# Mutational analysis of a minibinder against a Paucilactobacillus hydrocarbon binding protein

The target was a hydrocarbon binding protein from Paucilactobacillus.

Target sequence: MTQSLYDQMIHSNTGLGQMMLRDVLLPSILGTEADGILYWAGKDIARQFPVDSDDKLISLFHQLSLGTLSLIKKNSKQQVWELAGDEIIDRSKLSHATFNFEAGLIAQQIEFQTNMVTEASVEVEKKKIIQITVYHDSSNQVTDETPINFIQLSE

Starting binder sequence: SREERKALARRLLREAYGDPARLRAALERMHRELGFTGKEIYILAASVYRPSPEEMIEVRRWLRSQ

The predicted pose of the binder on its target:
């Protein structure tokens, strides 16, 4: 079992160390609350690295090696994003892989950009593509947040 | 015990998803009877199998009203 897991990970295009931390270590130590903790942690990371546009969110995902993010649908109440690429293909093969960190990161970035309470969920439509559905509440404005100092991304 | 309180919280949430009134009642019970903080409630709510974004928005509405 351990050799098989190593063999899967060593042949991936995603870095072996990142996959070991994200998909082996974190699930083993976080236990049954891992999905919720990672979702909250994704929002916490967004507060440290806030970006001010959809294009910068896509670039940030690329720079962090989280995958290729694309916007599929956007209206006044919801957004649908897709997360794909070699990183997703490789990670989706692992039994404990979760994408709640990415969902939380996306939700919080959109909340900063819209000033509306925003939440997201992971839906897996195909094993090689992760769909993240984002819902923002136009009736619930975020008026008690301090101004956001958005970061500038390097090229 | 803390683990018993978490198990009850997960049951309340699982039974309440899909019903905003039951969800609000579950969140109030988790806070007042089971002693969970807002952060703990948020994490538990996001940890129960696949809540919808709308359900998490209801959790956020409740948390912001506290």
């Amino acid at each position: 079992m351990t050799q098989s897991l190593y063999d899967q990970m060593i042949h991936s295009n995603t870095g072996l160390g990142q996959m070991m931390l994200r998909d082996v270590l974190l699930p083993s130590i976080l236990g049954t609350e891992a999905d919720g903790i990672l979702y909250w942690a994704g929002k916490d990371i967004a507060r440290q690295f806030p970006v001010d546009s959809d294009d910068k969110l896509i670039s940030l995902f690329h720079q962090l090696s989280l995958g290729t993010l694309s916007l599929i649908k956007k209206n006044s109440k919801q957004q649908v994003w897709e997360l794909a690429g070699d990183e997703i293909i490789d990670r989706s093969k692992l039994s404990h892989a979760t994408f709640n960190f990415e969902a939380g990161l996306i939700a919080q970035q959109i909340e900063f950009q819209t000033n509306m309470v925003t939440e997201a969920s992971v839906e897996v439509e195909k094993k090689k593509i992760i769909q993240i559905t984002v819902y923002h509440d136009s009736s619930n404005q975020v008026t008690d947040e301090t101004p956001i100092n958005f970061i500038q991304l390097s090229e | 015990s803390r683990e018993e309180r978490k198990a009850l919280a997960r049951r309340l949430l699982r039974e309440a998803y899909g019903d905003p009134a039951r969800l609000r009642a579950a969140l109030e019970r988790m806070h007042r009877e089971l002693g969970f903080t807002g952060k703990e409630i948020y994490i538990l709510a996001a940890s129960v199998y696949r809540p919808s974004p709308e359900e998490m928005i209801e959790v956020r509405r409740w948390l912001r009203s506290q």

All structures and binding effects described here were predicted computationally, and none was measured.

## 1. Helix 3, helix 4 and their connecting loop

Y42F+S47N+P51D+E54K was expected to be a stronger binder than the starting design. Phe42 still lay against target Tyr39, Trp40 and Lys43, although losing the hydroxyl removed hydrogen bonds to Lys43 and Glu119. Asn47 preserved serine's hydrogen bonds to the target backbone at Glu33 and Gly36 and added packing against Glu33. Asp51 only grazed the target, Lys54 lost steady contact with target Tyr135, and binder Arg50 gained a salt bridge to target Asp35. No single mutation could be credited, and all four entered the current lead.

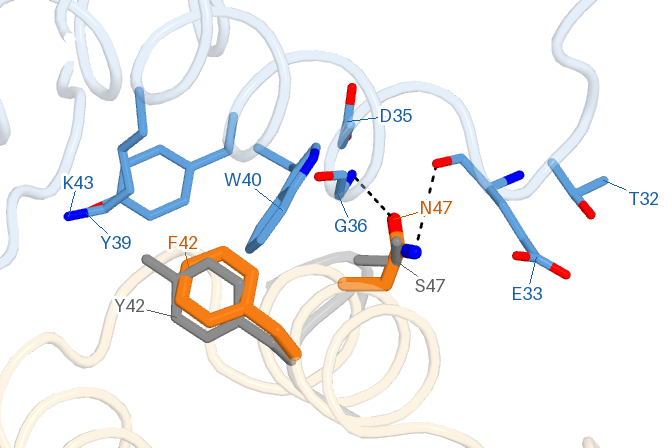
Y42F and S47N near target Glu33, Gly36, Tyr39, Trp40 and Lys43, with old side chains gray, new ones orange and target residues blue. The close-ups each come from a single predicted structure, whose polar contacts are dashed; the description keeps to bonds found in a majority of the models.

## 2. Positions 39, 46, 47 and 57

With K39R+A46L+N47H+I57V, a much weaker binder than the current lead was expected. Arg39 stayed on target Trp40 and Leu46 packed against Gly36 and Tyr39, but His47 lost asparagine's backbone hydrogen bonds. Val57 exchanged target Asp137 for Asn140, while binder Arg61 lost its links to Asp137 and Ser139. Losing polar anchors on both helices probably outweighed the added packing.

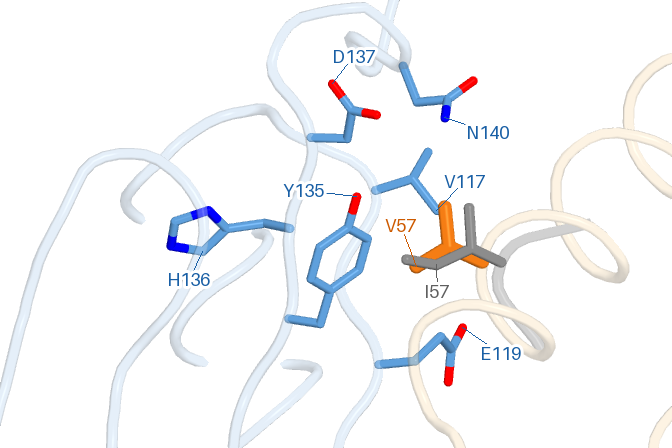
I57V beside target Glu119, Tyr135, Asp137 and Asn140.

## 3. The face of helix 4

P53V+M56Q+I57V+R61I was expected to be a far weaker binder, and no reliable complex emerged. In the current lead, Pro53, Met56 and Ile57 all covered target Glu119, and Arg61 paired with Asp137. Reshaping this nonpolar patch while removing the charge may have undermined the fit to the target's strands.

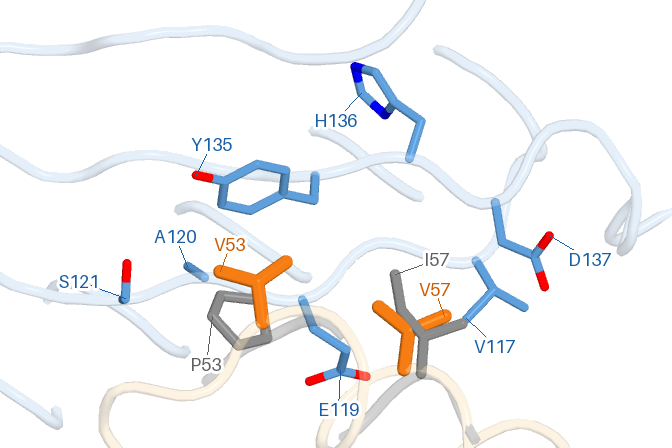
P53V and I57V overlaid on the earlier design's pose, near target Glu119, Ala120, Ser121 and Tyr135.

## 4. Positions 17 and 31

The Y17F+H31A design was expected to be a stronger binder and became the current lead. Neither the loop residue at 17 nor the helix 2 residue at 31 steadily touched the target, before or after mutation. Contacts did not explain the gain, though an effect on the binder's own fold was possible.

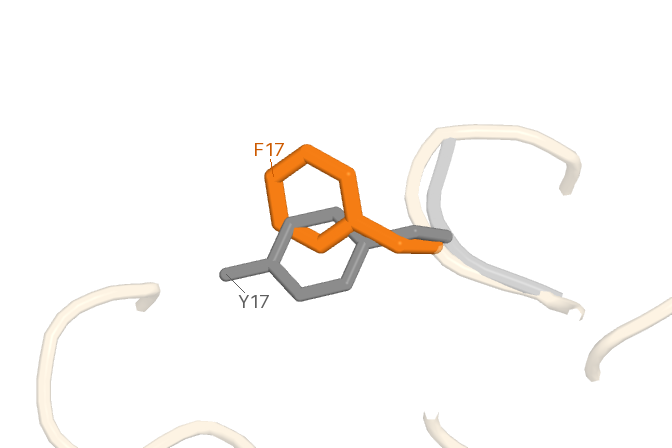
Y17F, with no target residue close enough to be drawn.

## 5. Positions 44 and 61

L44F+R61D gave an expected weaker binder. Phe44 packed against target Glu33, which leucine had only brushed. Asp61 hydrogen-bonded to target Asn140 but gave up arginine's salt bridge to Asp137 and hydrogen bond to Ser139. Reversing the charge beside an acidic residue was the likelier cause.

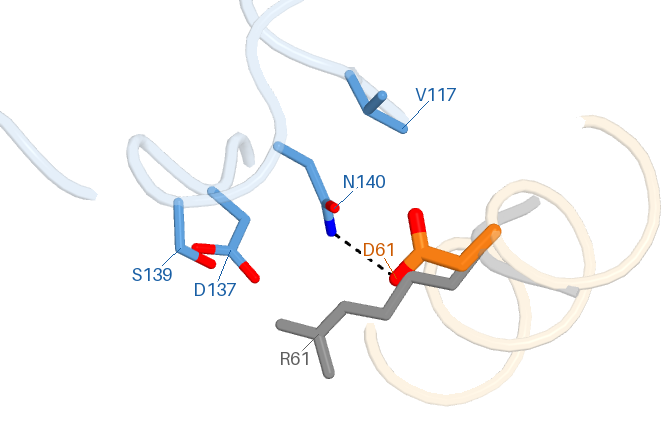
R61D near target Asp137, Ser139 and Asn140.

## 6. Position 43 with helix 4

For I43L+M56N+I57E+R64Y, the expectation was a much weaker binder, with no dependable binding mode. Ile43 had rested on target Gly36, Ile37 and Trp40, and Arg64 had paired with Asp144. Glu57 would put a negative charge where isoleucine had met target Glu119 and Asp137, a plausible source of repulsion, although the other mutations may have contributed.

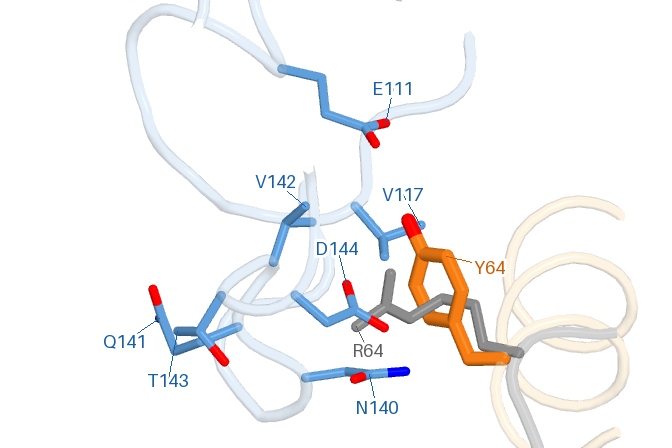
R64Y overlaid on the earlier design's pose, near target Val117, Gln141 and Asp144.

## 7. Positions 44 and 64

L44A+R64Q was expected to bind about as well as the current lead, which was retained. Ala44 lost only a marginal contact with target Glu33. Gln64 gave up the Asp144 salt bridge and Val117 packing, but kept the hydrogen bond to the target's Gln141 backbone and added one to that of Thr143. A neutral polar side chain apparently sufficed here.

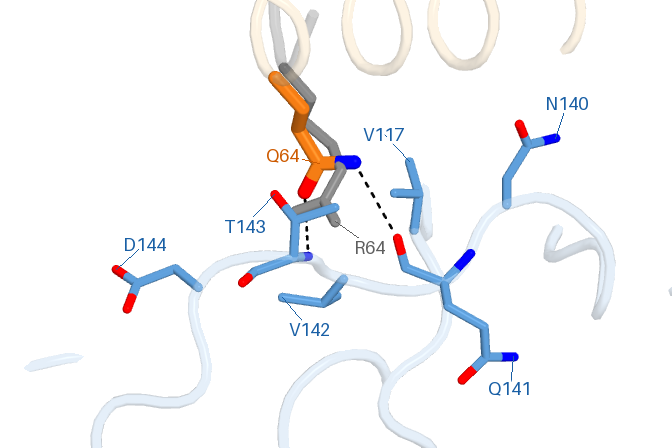
Position 64 with the R64Q mutation, near target Gln141, Thr143 and Asp144.

## 8. Positions 44 and 56

Expected binding was essentially unchanged by L44F+M56I, and the pair was not adopted. Ile56 covered target Glu119 as methionine had. Phe44 and binder Arg10 engaged target Glu33, while Lys6 lost its packing there and Asn47 its hydrogen bond to that residue. This tolerance of Phe44 further implicated R61D in design 5.

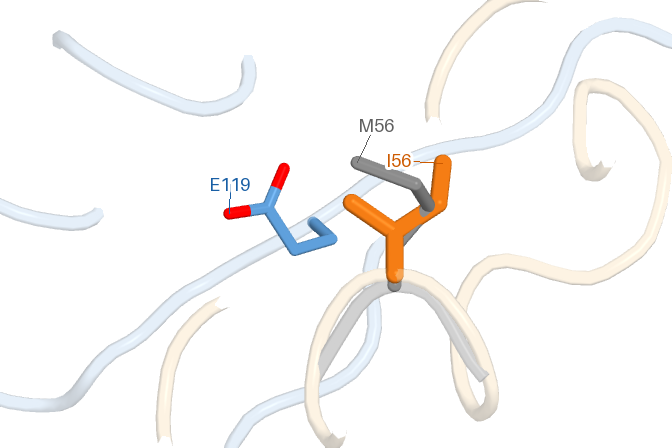
M56I beside target Glu119.

## 9. Positions 50, 56, 57 and 61

A far weaker binder was expected from R50K+M56F+I57W+R61Q, which could not be placed convincingly on the target. Lys50 conserved the charge that had faced target Asp35, whereas Gln61 removed the one facing Asp137. The rings at 56 and 57 may have been too bulky for the surface around target Glu119 and Tyr135.

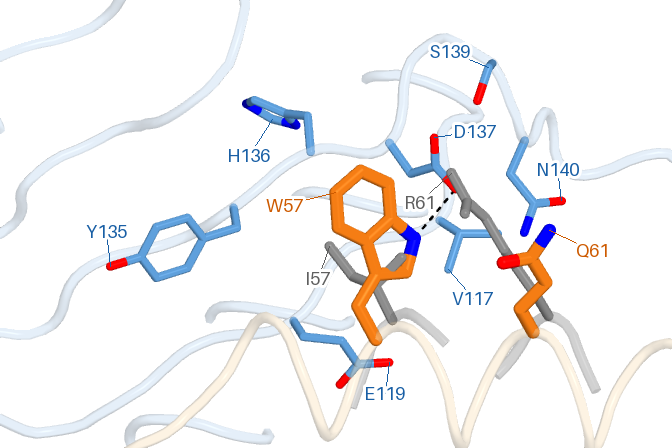
I57W and R61Q near target Glu119, Tyr135, Asp137 and Ser139.

## 10. Positions 50 and 55

R50P+E55Q was expected to be a stronger binder, and both mutations were carried forward. Pro50 abandoned the salt bridge to target Asp35 and only skimmed Ala120 and Ser121, while position 55 remained without a steady partner. The contacts offered no explanation. Proline may have stiffened the loop, or removing glutamate may have suited the acidic target surface.

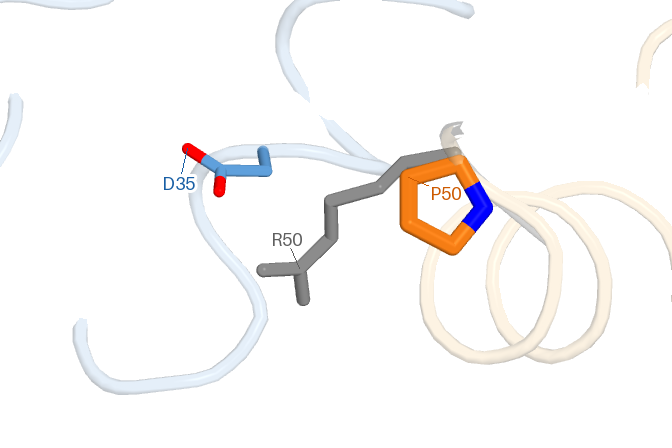
R50P near target Asp35.

## 11. Positions 54 and 64

Relative to the new lead, K54R+R64A was expected to be a weaker binder. Lys54 by now packed on target Tyr135, and arginine did likewise. Ala64, however, lost arginine's contacts with target Val117, Gln141, Val142 and Asp144. Since glutamine had been tolerated, a side chain able to reach and hydrogen-bond to this loop probably mattered more than charge.

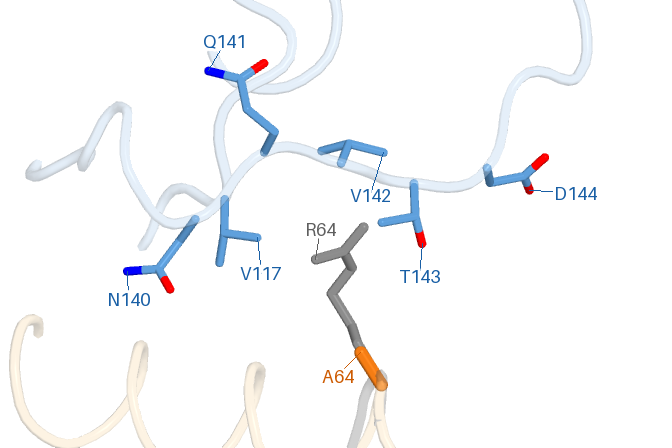
R64A near target Val117, Gln141, Val142 and Asp144.

## 12. Positions 54, 57, 61 and 64

K54R+I57V+R61Y+R64A was also expected to be a weaker binder than the current lead. Arg54 stayed on target Tyr135, and Ala64 again lacked steady contact. Val57 retained target Glu119 and Tyr135, while Tyr61 traded the Asp137 salt bridge for contacts with Val117 and Asn140. The loss resembled that of design 11, suggesting that valine alone had not caused the larger losses in designs 2 and 3.

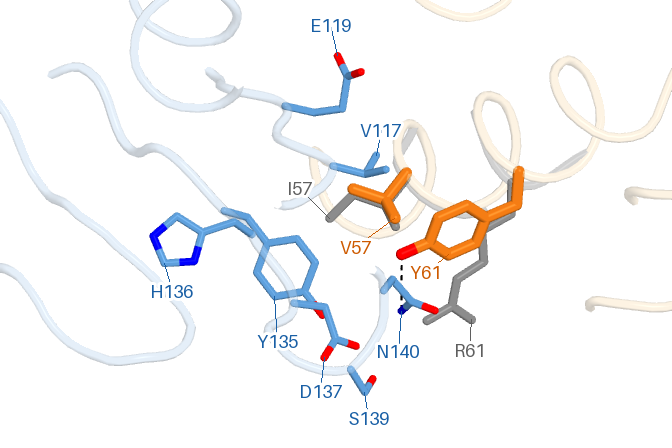
I57V and R61Y near target Val117, Glu119, Tyr135, Asp137 and Asn140.

## 13. The centre of helix 3

F42M+I43D produced what was expected to be a much weaker binder. Met42 kept target Trp40 but lost Tyr39 and Lys43. Asp43 left target Ile37 and hardly reached Gly36 or Trp40. A flexible chain and a short carboxylate probably covered this largely hydrophobic patch less well than phenylalanine and isoleucine.

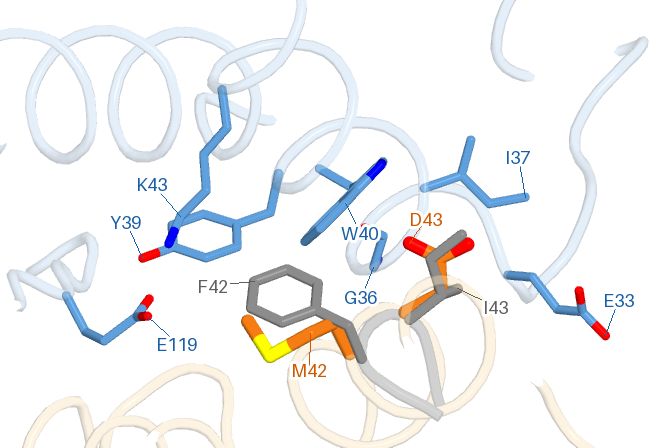
F42M and I43D near target Gly36, Ile37, Tyr39, Trp40 and Lys43.

## 14. Along helix 3

The F42D+L44V+A46V+N47H design was expected to be a far weaker binder. Asp42 and Val44 made no lasting contact, and His47 packed on target Ile37 without asparagine's backbone hydrogen bonds. Binder Lys6 and Lys39 also detached from target Glu33 and Trp40, respectively. Val46 packed against target Gly36 and Tyr39, but apparently could not compensate.

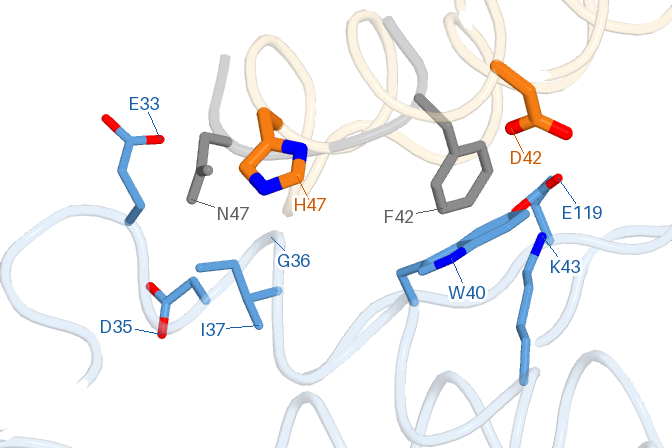
F42D and N47H near target Glu33, Gly36, Ile37, Trp40 and Lys43.

## 15. The start of helix 4

P53A+K54L yielded an expected weaker binder. Ala53 retained target Glu119, Ala120 and Tyr135 but lost Ser121, and Leu54 still met Tyr135. The modest contact change left the cause uncertain, with the loss of proline's rigidity or lysine's charge both plausible.

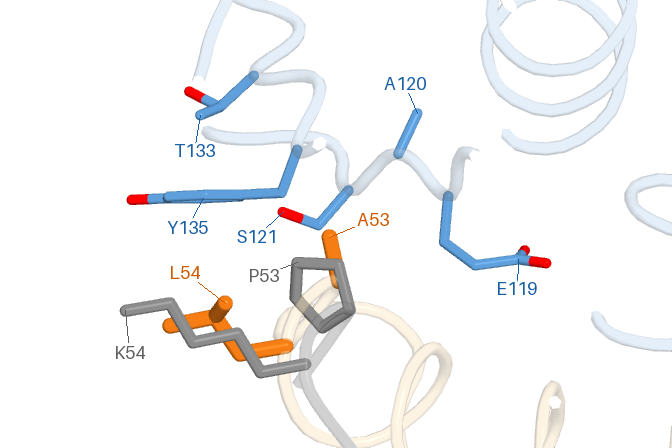
P53A and K54L near target Glu119, Ala120, Ser121 and Tyr135.

## 16. Positions 22, 42, 47 and 54

With R22L+F42Y+N47S+K54G, a much weaker binder was expected. Tyr42 regained hydrogen bonds to target Lys43 and Glu119, but Ser47 bonded only to the Gly36 backbone and Gly54 lost Tyr135. Position 22, in helix 2, had no steady target contact in either form. Glycine may also have destabilized helix 4, so the restored starting residues could not be blamed alone.

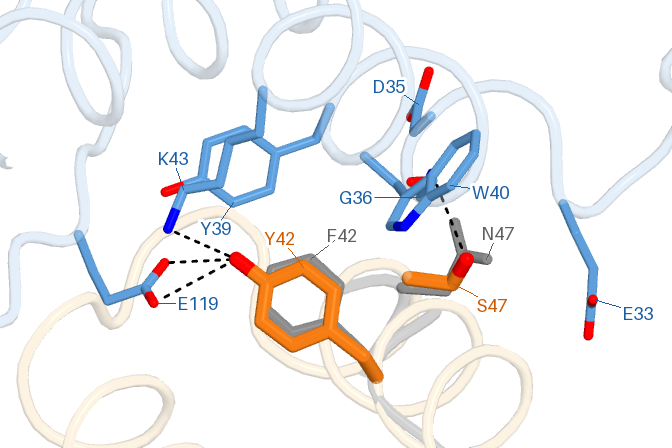
F42Y and N47S near target Glu33, Gly36, Tyr39, Lys43 and Glu119.

## 17. Positions 6 and 43

K6H+I43R was expected to be a far weaker binder. His6, in helix 1, lost lysine's salt bridge to target Glu33, although binder Arg10 formed one instead. Arg43 met target Ile37 and Trp40 but not Gly36, and binder Asn47 lost its hydrogen bond to Glu33. Together with design 13, this suggested that either charge suited position 43 poorly.

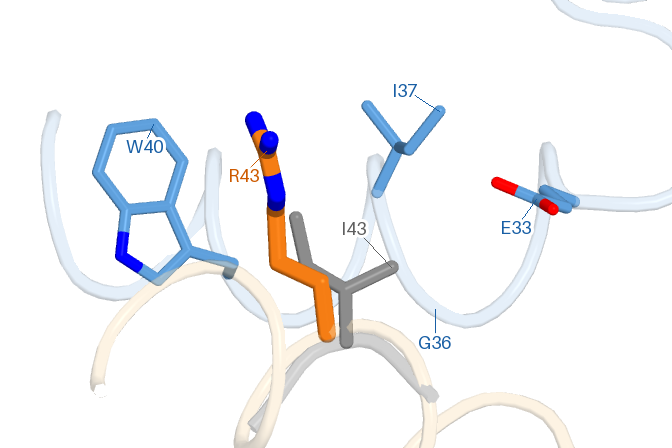
I43R near target Glu33, Gly36, Ile37 and Trp40.

## 18. Positions 47 and 56

A much weaker binder was the expectation for N47Y+M56P. Tyr47 packed on target Thr32 and Glu33 but, like histidine, did not hydrogen-bond to the backbone. Pro56 still touched target Glu119, yet a proline lacks the amide hydrogen used within a helix and may have strained helix 4.

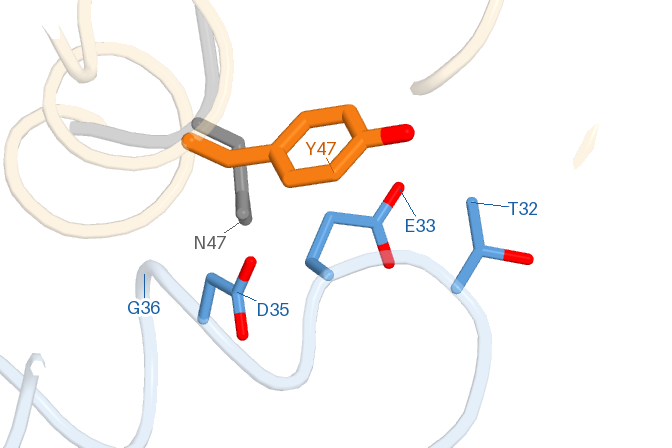
N47Y near target Thr32, Glu33, Asp35 and Gly36.

## 19. Positions 6 and 57

K6Q+I57N was expected to be a far weaker binder, and its position on the target was unresolved. Gln6 removed the charge that had paired with target Glu33. Asn57 placed a small polar group where isoleucine had packed on target Glu119, Tyr135 and Asp137. Either could have mattered, though the latter was consistent with designs 6 and 9.

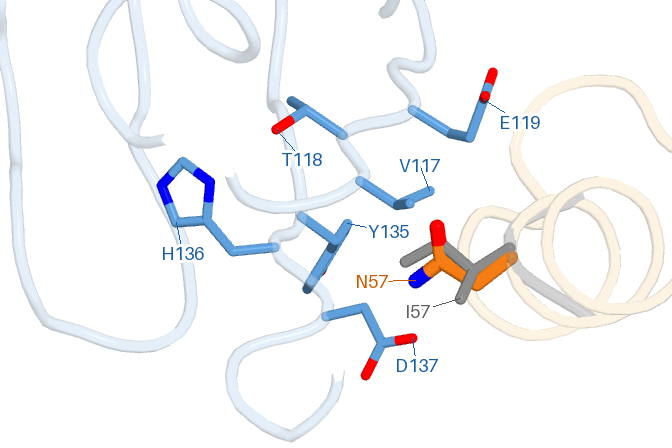
I57N overlaid on the earlier design's pose, near target Glu119, Tyr135 and Asp137.

## The final design and what the predictions favored

Design 10 was the best overall, carrying Y17F+H31A+Y42F+S47N+R50P+P51D+E54K+E55Q. It was expected to be a much stronger binder than the starting design, and its interface was predicted with confidence.

Final binder sequence: SREERKALARRLLREAFGDPARLRAALERMARELGFTGKEIFILAANVYPDSPKQMIEVRRWLRSQ

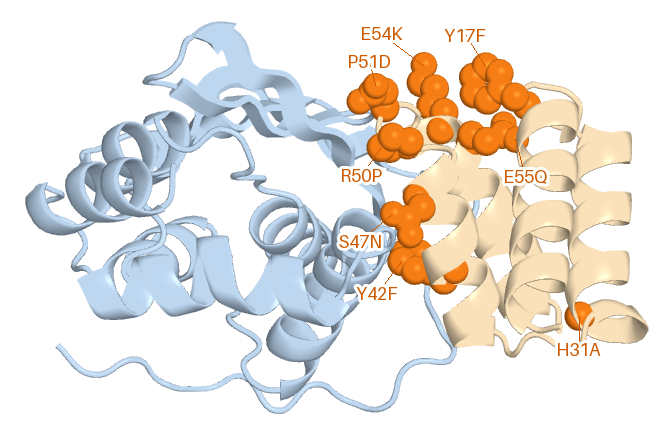
The final complex, with the target pale blue, the binder pale orange and side chains that differ from the start as orange spheres.

Because mutations were always combined, the preferences at individual positions remained inferences. On binder helix 3, the predictions favored an aromatic residue at 42 and isoleucine at 43, covering the target surface formed by Gly36, Ile37, Tyr39 and Trp40. Position 47 called for a small hydrogen-bonding side chain, with asparagine reaching the target backbone at Glu33 and Gly36. Binder Lys6 and Lys39 flanked this patch, on target Glu33 and Trp40, while position 44 was permissive.

On binder helix 4, the predictions favored Pro53, methionine or isoleucine at 56, and a medium-sized aliphatic residue at 57, together covering the target's strands around Glu119 and Tyr135. Positive charge complemented the acidic surroundings: binder Arg60, which was never varied, paired with target Glu111 and Glu119, and Arg61 with Asp137. Position 64 accepted arginine or glutamine, both able to hydrogen-bond to the target's Gln141 backbone.

The predictions argued against aspartate at binder positions 42 and 61, either charge at 43, rings at 47, polar or very bulky residues at 57, alanine at 64, and glycine at 54 or proline at 56. Added contacts were no guarantee of stronger predicted binding, and some gains came from mutations that made little or no contact with the target.